Mutating a nanobody against ribosomal protein bS6

The starting design was a nanobody (VHH) with no dependable modelled position on its target, the bacterial small ribosomal subunit protein bS6. All structures and binding effects described here came from computation, not from measurement.

The target sequence: MNKYEIMFIVKPDVEEDARNAIIENFKKVLTNTEGTVDNVNEWGLRDLAYEIKDYTKGYYVVLDTTTTPANIAEFERLSRINANMLRHLTLRRD

The starting nanobody: QVQLVESGGGLVQVGGSLRLSCVVSGSTYSLFQIGWYRQAPGKRREMVADIMGSIFPKYAGSVKGRFTISRDNAKKTSYLQMNNVKPEDTGVYYCRLFQKGIYWGQGTQVTVSS

In silico complex, binder last:
């Protein structure tokens, strides 16, 4: 397993309950079979550096995870198709 | 406390190259959203380059093809490689970090001489 840091940005008009469900689902994906989510940092609603899909704000979340490349691939696949996601980035820490 | 320190500025001849560095301290997060801005005397600070993700760095039209932004997350450092510099590139160059807050460095002077 490897250590990753993931930042993702949720659309600002997503309600808190739906946003929390997105976070919890990603935690399940990243811990499938093995792996841990070591930290969840909600940076909250912030201005974007520039407009994305006509939005000027987004809700930022940063995860620290120790997981498999397979779980990362599934996270990235789900992030690409999630209509409530503005952006996601995965960086290897180790 | 998050601090940004730029270095590598100085005097460079037209057509020359210079590499700027921005070292970030006081943060445990990777440099997901970091950028470079510049300010010429009497002008507004303008975006030069930024990284919003690993796929698509963005550049001002005036520097596209000449400047390259990069980062090294292990060193918490961003770089701006400036090639084929022109007199209009003269100014103070700042790095800007978006994390829990917006942070600016103190700036480094770049002067392009003919």
């Amino acid at each position: 397993m490897n250590k990753y840091e993931i930042m993702f940005i949720v659309k600002p008009d997503v309600e808190e309950d739906a946003r929390n469900a997105i976070i919890e689902n990603f935690k399940k994906v990243l811990t499938n079979t093995e792996g841990t989510v070591d930290n969840v940092n909600e940076w909250g609603l912030r201005d974007l550096a520039y407009e994305i899909k006509d939005y000027t704000k987004g809700y930022y979340v940063v995860l620290d995870t120790t997981t498999t490349p397979a779980n990362i691939a599934e996270f990235e696949r789900l992030s690409r198709i999630n209509a409530n996601m503005l952006r996601h980035l995965t960086l290897r820490r180790d | 406390q998050v601090q940004l320190v730029e270095s590598g500025g100085g005097l460079v001849q037209v057509g020359g190259s210079l590499r700027l560095s921005c070292v970030v301290s006081g943060s445990t997060y990777s440099l997901f959203q970091i950028g470079w801005y510049r300010q010429a005397p009497g002008k507004r600070r303008e975006m030069v380059a930024d990284i919003m993700g690993s796929i698509f760095p963005k550049y001002a039209g005036s520097v596209k093809g000449r400047f390259t932004i990069s980062r090294d997350n292990a060193k918490k450092t961003s770089y701006l490689q400036m090639n084929n510099v022109k007199p209009e590139d003269t100014g103070v160059y700042y790095c800007r970090l978006f994390q829990k807050g917006i942070y600016w460095g103190q700036g480094t002077q770049v002067t392009v001489s003919s």

Residues are numbered sequentially along each chain, not by an antibody scheme, and CDR1, CDR2 and CDR3 are the nanobody's variable loops. Each step was made on the template, meaning the best design up to that point.

The first step changed S to D at position 30, in CDR1, and according to the prediction it made the binder worse at holding the target. A small neutral hydroxyl became a negative carboxylate. Neither version could be placed reliably, so no particular contact could be blamed, and serine stayed.

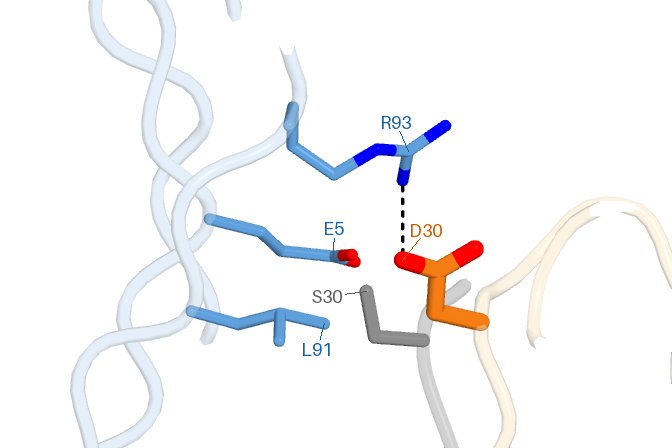
S to D at binder position 30, with the old side chain in gray, the new one in orange, and target residues E5, L91 and R93 in blue. Only one of the repeated predictions is pictured each time, with dashes for its possible hydrogen bonds; some don't hold up in repeat predictions, and the text doesn't count them.

Carrying K to L at position 58, in CDR2, the nanobody was expected to be a weaker binder than the template. Leucine removed a positive charge and put a branched hydrocarbon in its place. With the binding orientation uncertain before and after, the cause was unclear, and the mutation was dropped.

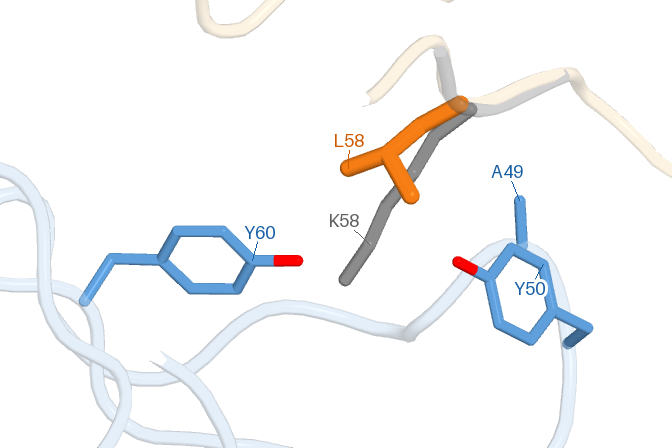
K to L at position 58 near target A49, Y50 and Y60, with the old binder laid onto the new pose.

Predicted binding with S to R at position 30 worsened. Again there was no settled complex to inspect. Both charges had now fared worse than serine at this CDR1 position, which suggested that the sign of the charge was not the whole problem.

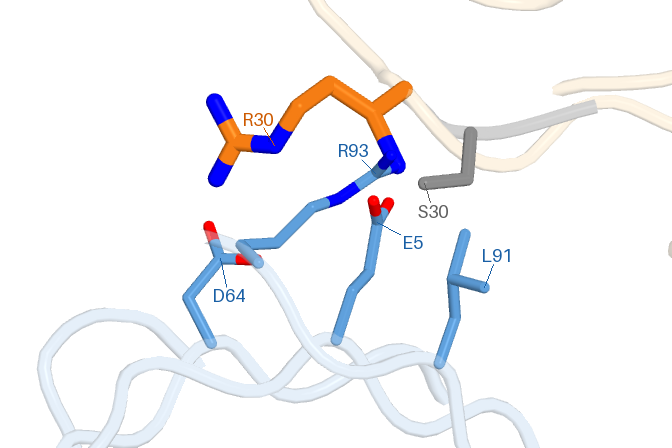
S to R at position 30, with target E5, D64, L91 and R93.

By the prediction, F to W at position 32, in CDR1, left the binder about as good at holding the target as before. The larger aromatic ring brought no clear gain or penalty, and the nanobody's placement stayed ambiguous. The template kept phenylalanine.

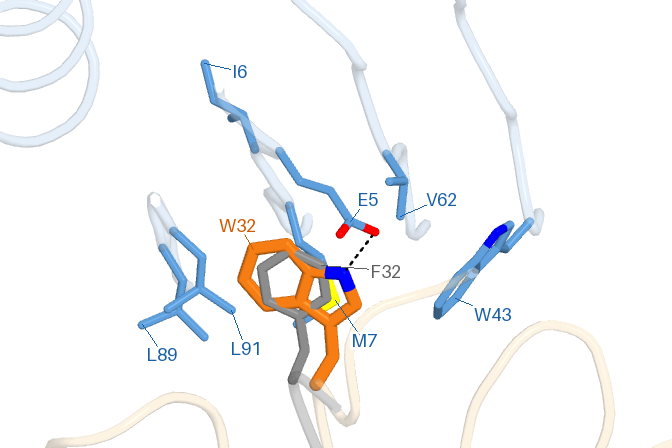
F to W at position 32, among target residues including M7, W43, V62 and L91.

With K to M at position 58 and K to R at position 100, the nanobody was predicted to bind more weakly than the template. The first mutation removed a charge from CDR2, while the second kept one in CDR3 on a broader group. There were no trustworthy contacts to help divide the blame, and neither was retained.

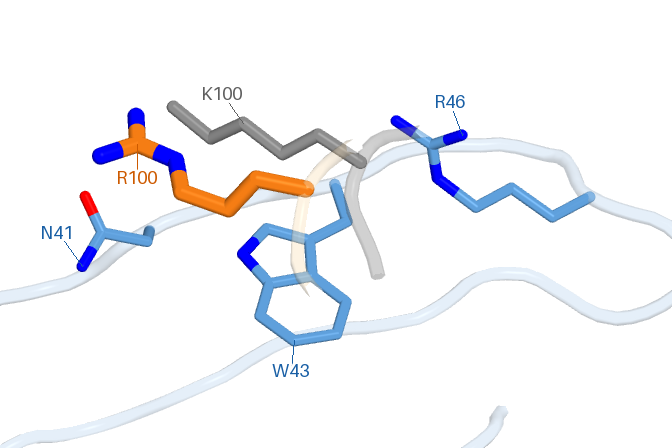
K to R at position 100, with target N41, W43 and R46.

Computed binding also fell with Y to F at position 29, in CDR1. This removed only the ring's hydroxyl, so a polar tip may have been useful there, although the placement was too uncertain to identify a partner for it. The template was unchanged.

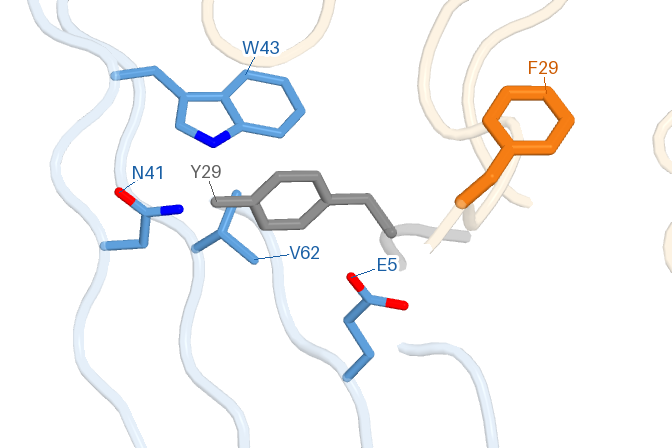
Y to F at position 29, with target E5, N41, W43 and V62.

Changing T to I at position 28 was predicted to loosen the binder's hold. Isoleucine kept the branched shape of this CDR1 residue but gave up its hydroxyl for more hydrocarbon. The structures remained too doubtful to explain the loss, and the starting design was still the template.

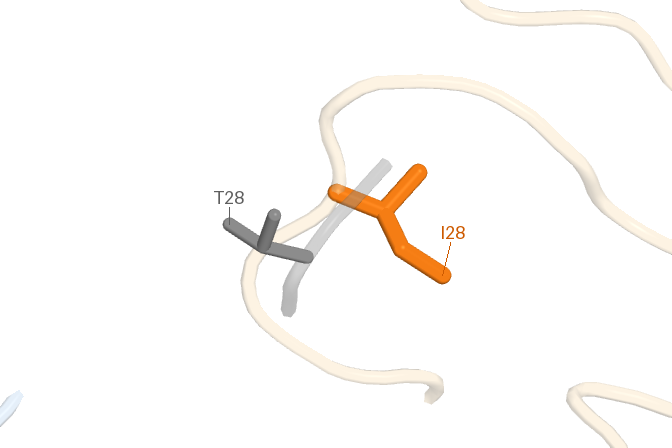
T to I at position 28, with the old binder laid onto the new pose and no target residue near enough to draw.

Carrying F to Y at position 56, in CDR2, the nanobody was predicted to be a stronger binder than the template. For the first time it took up a well-defined position, with Y56 lying against target R87. An aromatic ring makes a good surface for arginine's flat guanidinium group, but phenylalanine had offered that too, so the added hydroxyl presumably helped to fix the orientation. This design became the template.

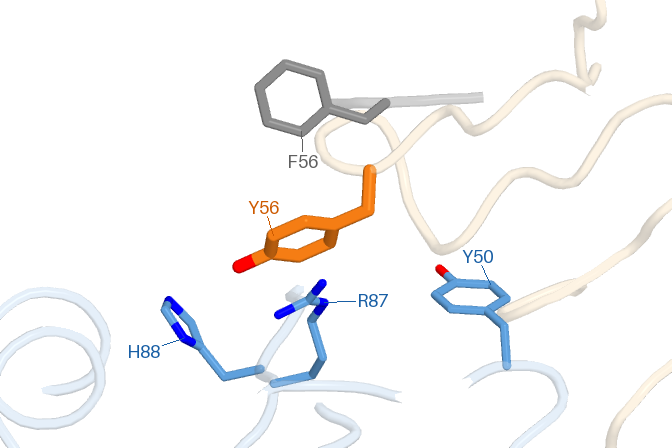
F to Y at position 56, with target Y50, R87 and H88.

Modelled binding with K to G at position 100 worsened. In the template, this CDR3 lysine hydrogen bonded to target N41, rested against target W43 and made a backbone hydrogen bond to target R46. With glycine the complex lost its definition. Removing the side chain probably both uncovered the tryptophan and made the loop more flexible, and the lysine was kept.

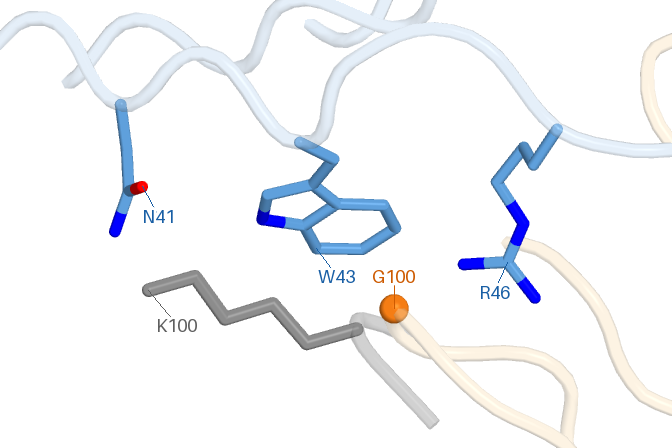
K to G at position 100 near target N41, W43 and R46, with the variant laid onto the earlier design's pose.

According to the prediction, L to R at position 31 made the binder far worse at holding the target. The CDR1 leucine had only grazed target L91, yet the arginine variant could not be placed reliably and was discarded. So slight a contact did not explain so large a loss. Perhaps leucine supported the loop's shape, or there was no room for a long, charged side chain.

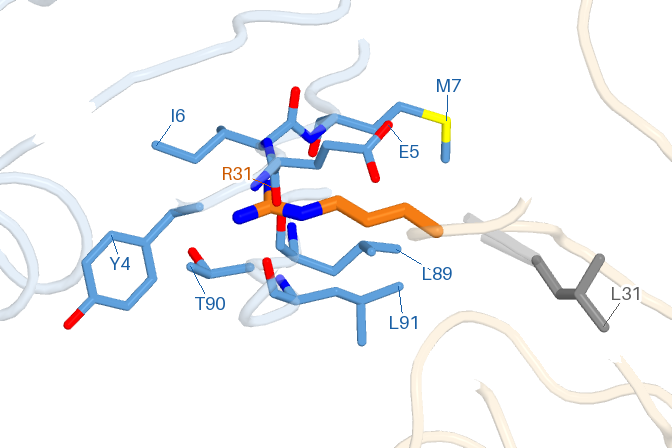
L to R at position 31 near target residues including E5, M7, L89 and L91, with the variant laid onto the earlier design's pose.

With S to Y at position 30 and F to I at position 98, the nanobody was expected to bind much as the template did. Binder S30 had touched target L91 and hydrogen bonded to target E5 through both backbone and side chain. Tyrosine lost the side-chain bond but kept the other contacts, and it reached target R93, packing there and hydrogen bonding to its backbone. In CDR3, F98 had just brushed target W43 and R46, and isoleucine did the same while also skimming target D47 and A49.

Elsewhere, binder Q33 gained a hydrogen bond to target Y60, binder Y56 a backbone hydrogen bond to target Y50, and binder N73 a contact with target L91, while binder F32 came away from target V62. The added contacts brought no net predicted benefit, and neither mutation was carried forward.

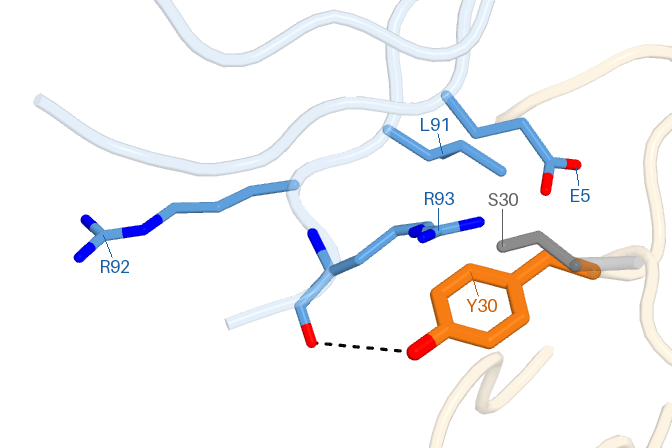
S to Y at position 30, with target E5, L91, R92 and R93.

Predicted binding with F to L at position 32 and Q to I at position 99 declined. Binder F32 had covered a largely hydrophobic patch formed by target E5, I6, M7, V62, L89 and L91. Binder Q99, in CDR3, had lain against target W43 and made a backbone hydrogen bond to target R46. The double mutant had no settled orientation and was dropped. Either mutation, or the combination, could have been responsible.

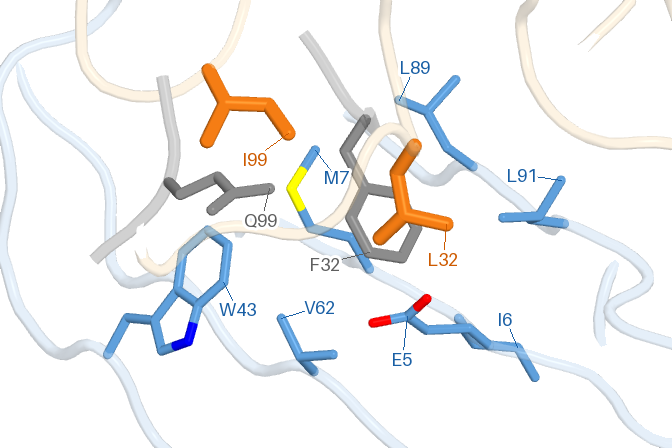
F to L at position 32 and Q to I at position 99, with target residues including M7, W43, V62 and L91.

The calculation had F to L at position 98 making the binder better at holding the target. Where phenylalanine had made only glancing contact with target W43 and R46, leucine packed against both and against target Y60. Binder Q33 gained a hydrogen bond to that tyrosine, while binder K100 lost its bond to target N41. The smaller side chain thus made the fuller contact. Shape probably mattered as well as size, since isoleucine, which branches nearer the backbone, had not settled in this way in its double mutant. L98 joined Y56 in the template.

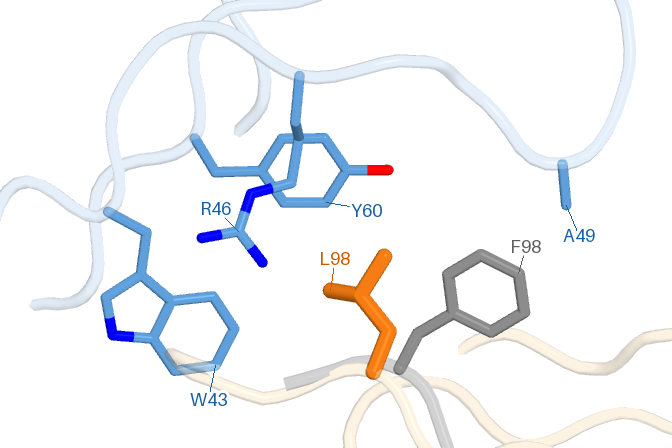
F to L at position 98, with target W43, R46, A49 and Y60.

Carrying G to E at position 53, the nanobody was predicted to be a far weaker binder than the template. This CDR2 glycine had lightly touched target L89, and with glutamate the defined complex was lost. A carboxylate pressed toward a leucine would be poorly compensated for shedding water, and the loop may also have needed glycine's backbone freedom. Glycine stayed.

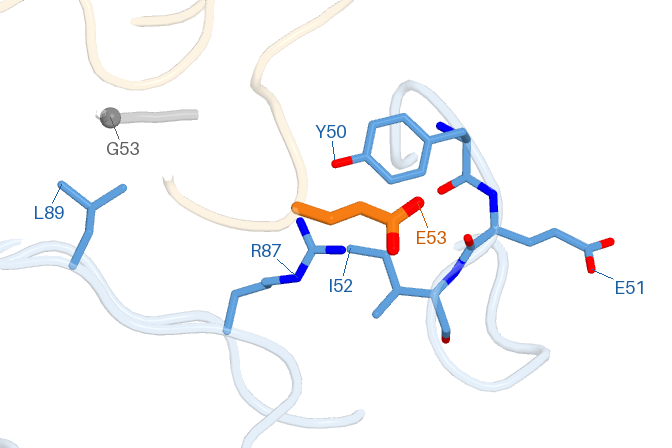
G to E at position 53 near target Y50, E51, I52, R87 and L89, with the variant laid onto the earlier design's pose.

Computed binding with Y to R at position 56 worsened sharply. The packing against target R87 disappeared, and the new arginine found no lasting partner. Nearby, binder M52 moved from target R87 and L89 to target Y50 and I52, and binder S54 gained a hydrogen bond to the backbone of target H88. Losing the ring was a likely cost, perhaps compounded by repulsion between the two arginines. The mutation was rejected.

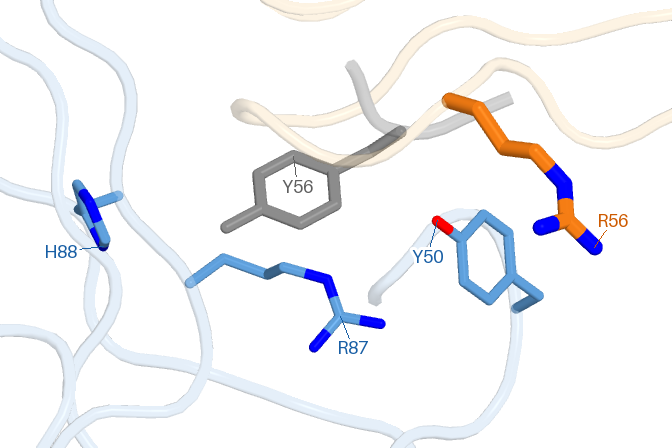
Y to R at position 56, with target Y50, R87 and H88.

Together, Y to R at position 29 and F to L at position 32 were predicted to improve the binder's hold. Y29 had scarcely reached target E5 and N41, whereas arginine formed salt bridges with target E5 and D64 and lay against target W43. L32 kept contact with target M7, V62 and L91 but gave up E5, I6 and L89. Binder M52 also exchanged target L89 for target Y50.

Arginine was chemically well suited to acidic residues beside an aromatic ring, and leucine kept a hydrophobic group on the hydrophobic patch. Neither mutation was tested alone, however, so the credit belonged to the pair, and both entered the template.

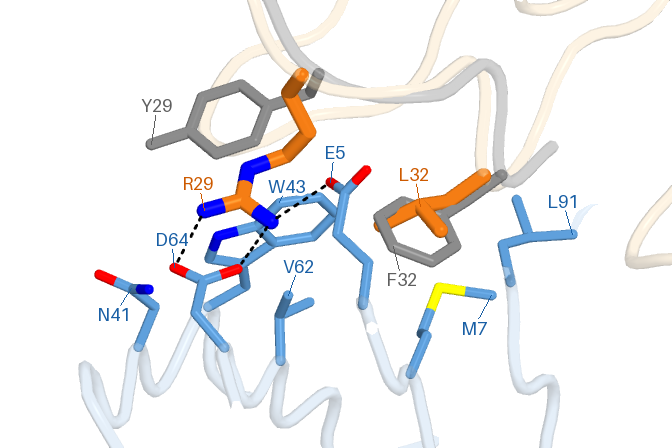
Y to R at position 29 and F to L at position 32, with target residues including E5, M7, W43, V62, D64 and L91.

With Y to Q at position 56, the nanobody was expected to bind less well than the template. Glutamine could offer hydrogen bonds, but it made no persistent contact where tyrosine had leaned on target R87. Polarity without the ring was apparently insufficient, and tyrosine was retained.

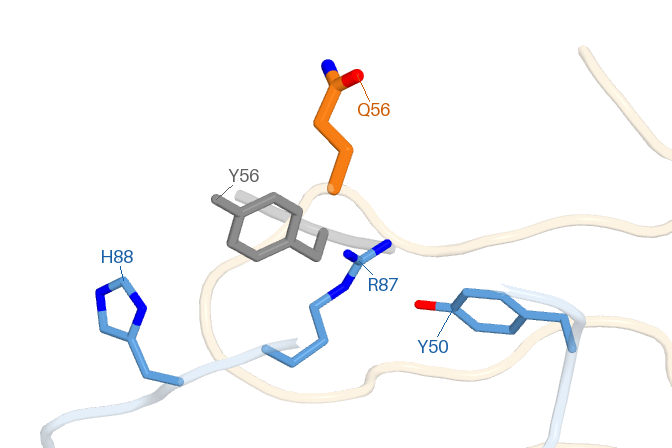
Y to Q at position 56, with target Y50, R87 and H88.

Modelled binding with Y to D at position 56 and K to Q at position 100 weakened. Aspartate lost the packing on target R87 and only brushed target Y50. Glutamine preserved the lysine's contact with target W43 and its backbone hydrogen bond to target R46. That made position 56 the likelier source of the loss, though the paired change could not prove it. Neither mutation was kept.

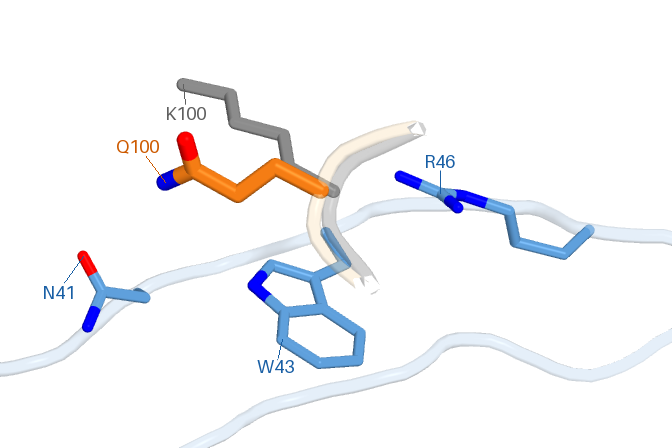
K to Q at position 100, with target N41, W43 and R46.

According to the prediction, K to H at position 58 made the binder better at holding the target. Both side chains packed against target Y50, so the contacts alone did not explain the gain. Histidine's polar ring may have suited the tyrosine better than a flexible chain. That would fit the losses with leucine and, in a double mutant, methionine, although both were tried on the poorly placed starting design. H58 was carried forward.

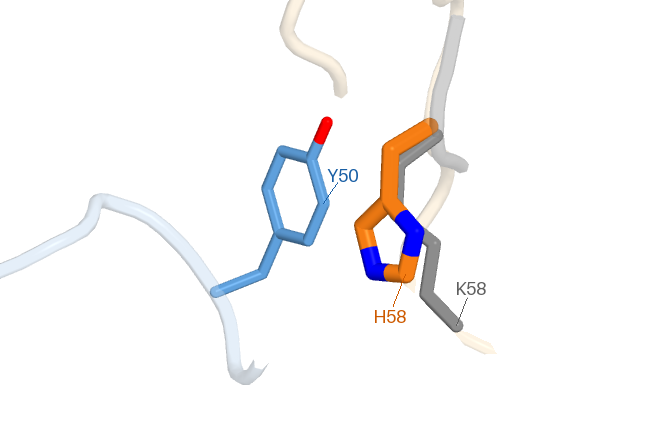
K to H at position 58, with target Y50.

That design was the best overall, and it was predicted to bind far better than the start, through a confidently modelled interface. It differed from the starting nanobody by R29, L32, Y56, H58 and L98.

The final sequence: QVQLVESGGGLVQVGGSLRLSCVVSGSTRSLLQIGWYRQAPGKRREMVADIMGSIYPHYAGSVKGRFTISRDNAKKTSYLQMNNVKPEDTGVYYCRLLQKGIYWGQGTQVTVSS

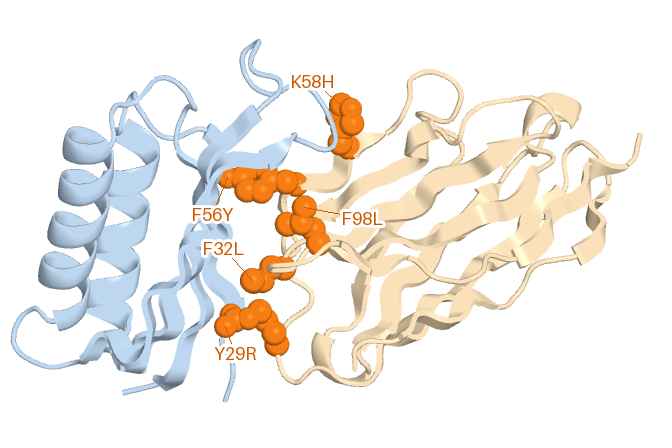
The whole final complex, with the target in pale blue, the binder in pale orange and the side chains that differ from the start as orange spheres.

The predictions favored a binder that covered the strands of bS6 and their adjoining loops with all three CDRs. In CDR1, that meant a long cationic side chain at 29 for target E5, D64 and W43, together with a hydrophobic one at 32 for target M7, W43, V62 and L91. Hydrogen bonds surrounded them, from binder S30 to target E5, binder Q33 to target Y60 and the backbone of binder T28 to target R93. Framework R71 added packing on target L91.

In CDR2, they favored tyrosine at 56, which in the final complex both packed against target R87 and hydrogen bonded to the backbone of target H88. Histidine at 58 joined binder D50 and M52 around target Y50, with the methionine also reaching target I9 and R87. In CDR3, they favored leucine at 98 against target W43 and Y60, followed by long side chains at 99 and 100 that lay on the tryptophan while their backbones bonded to target R46.

The changes to avoid most, on these predictions, were the charged replacements L to R at 31, G to E at 53 and Y to R at 56, even though the first two positions had hardly touched the target. Also disfavored were other losses of the ring at 56, glycine at 100 and, on the starting design, either charge at 30 or a less polar residue at 28, 29 or 58.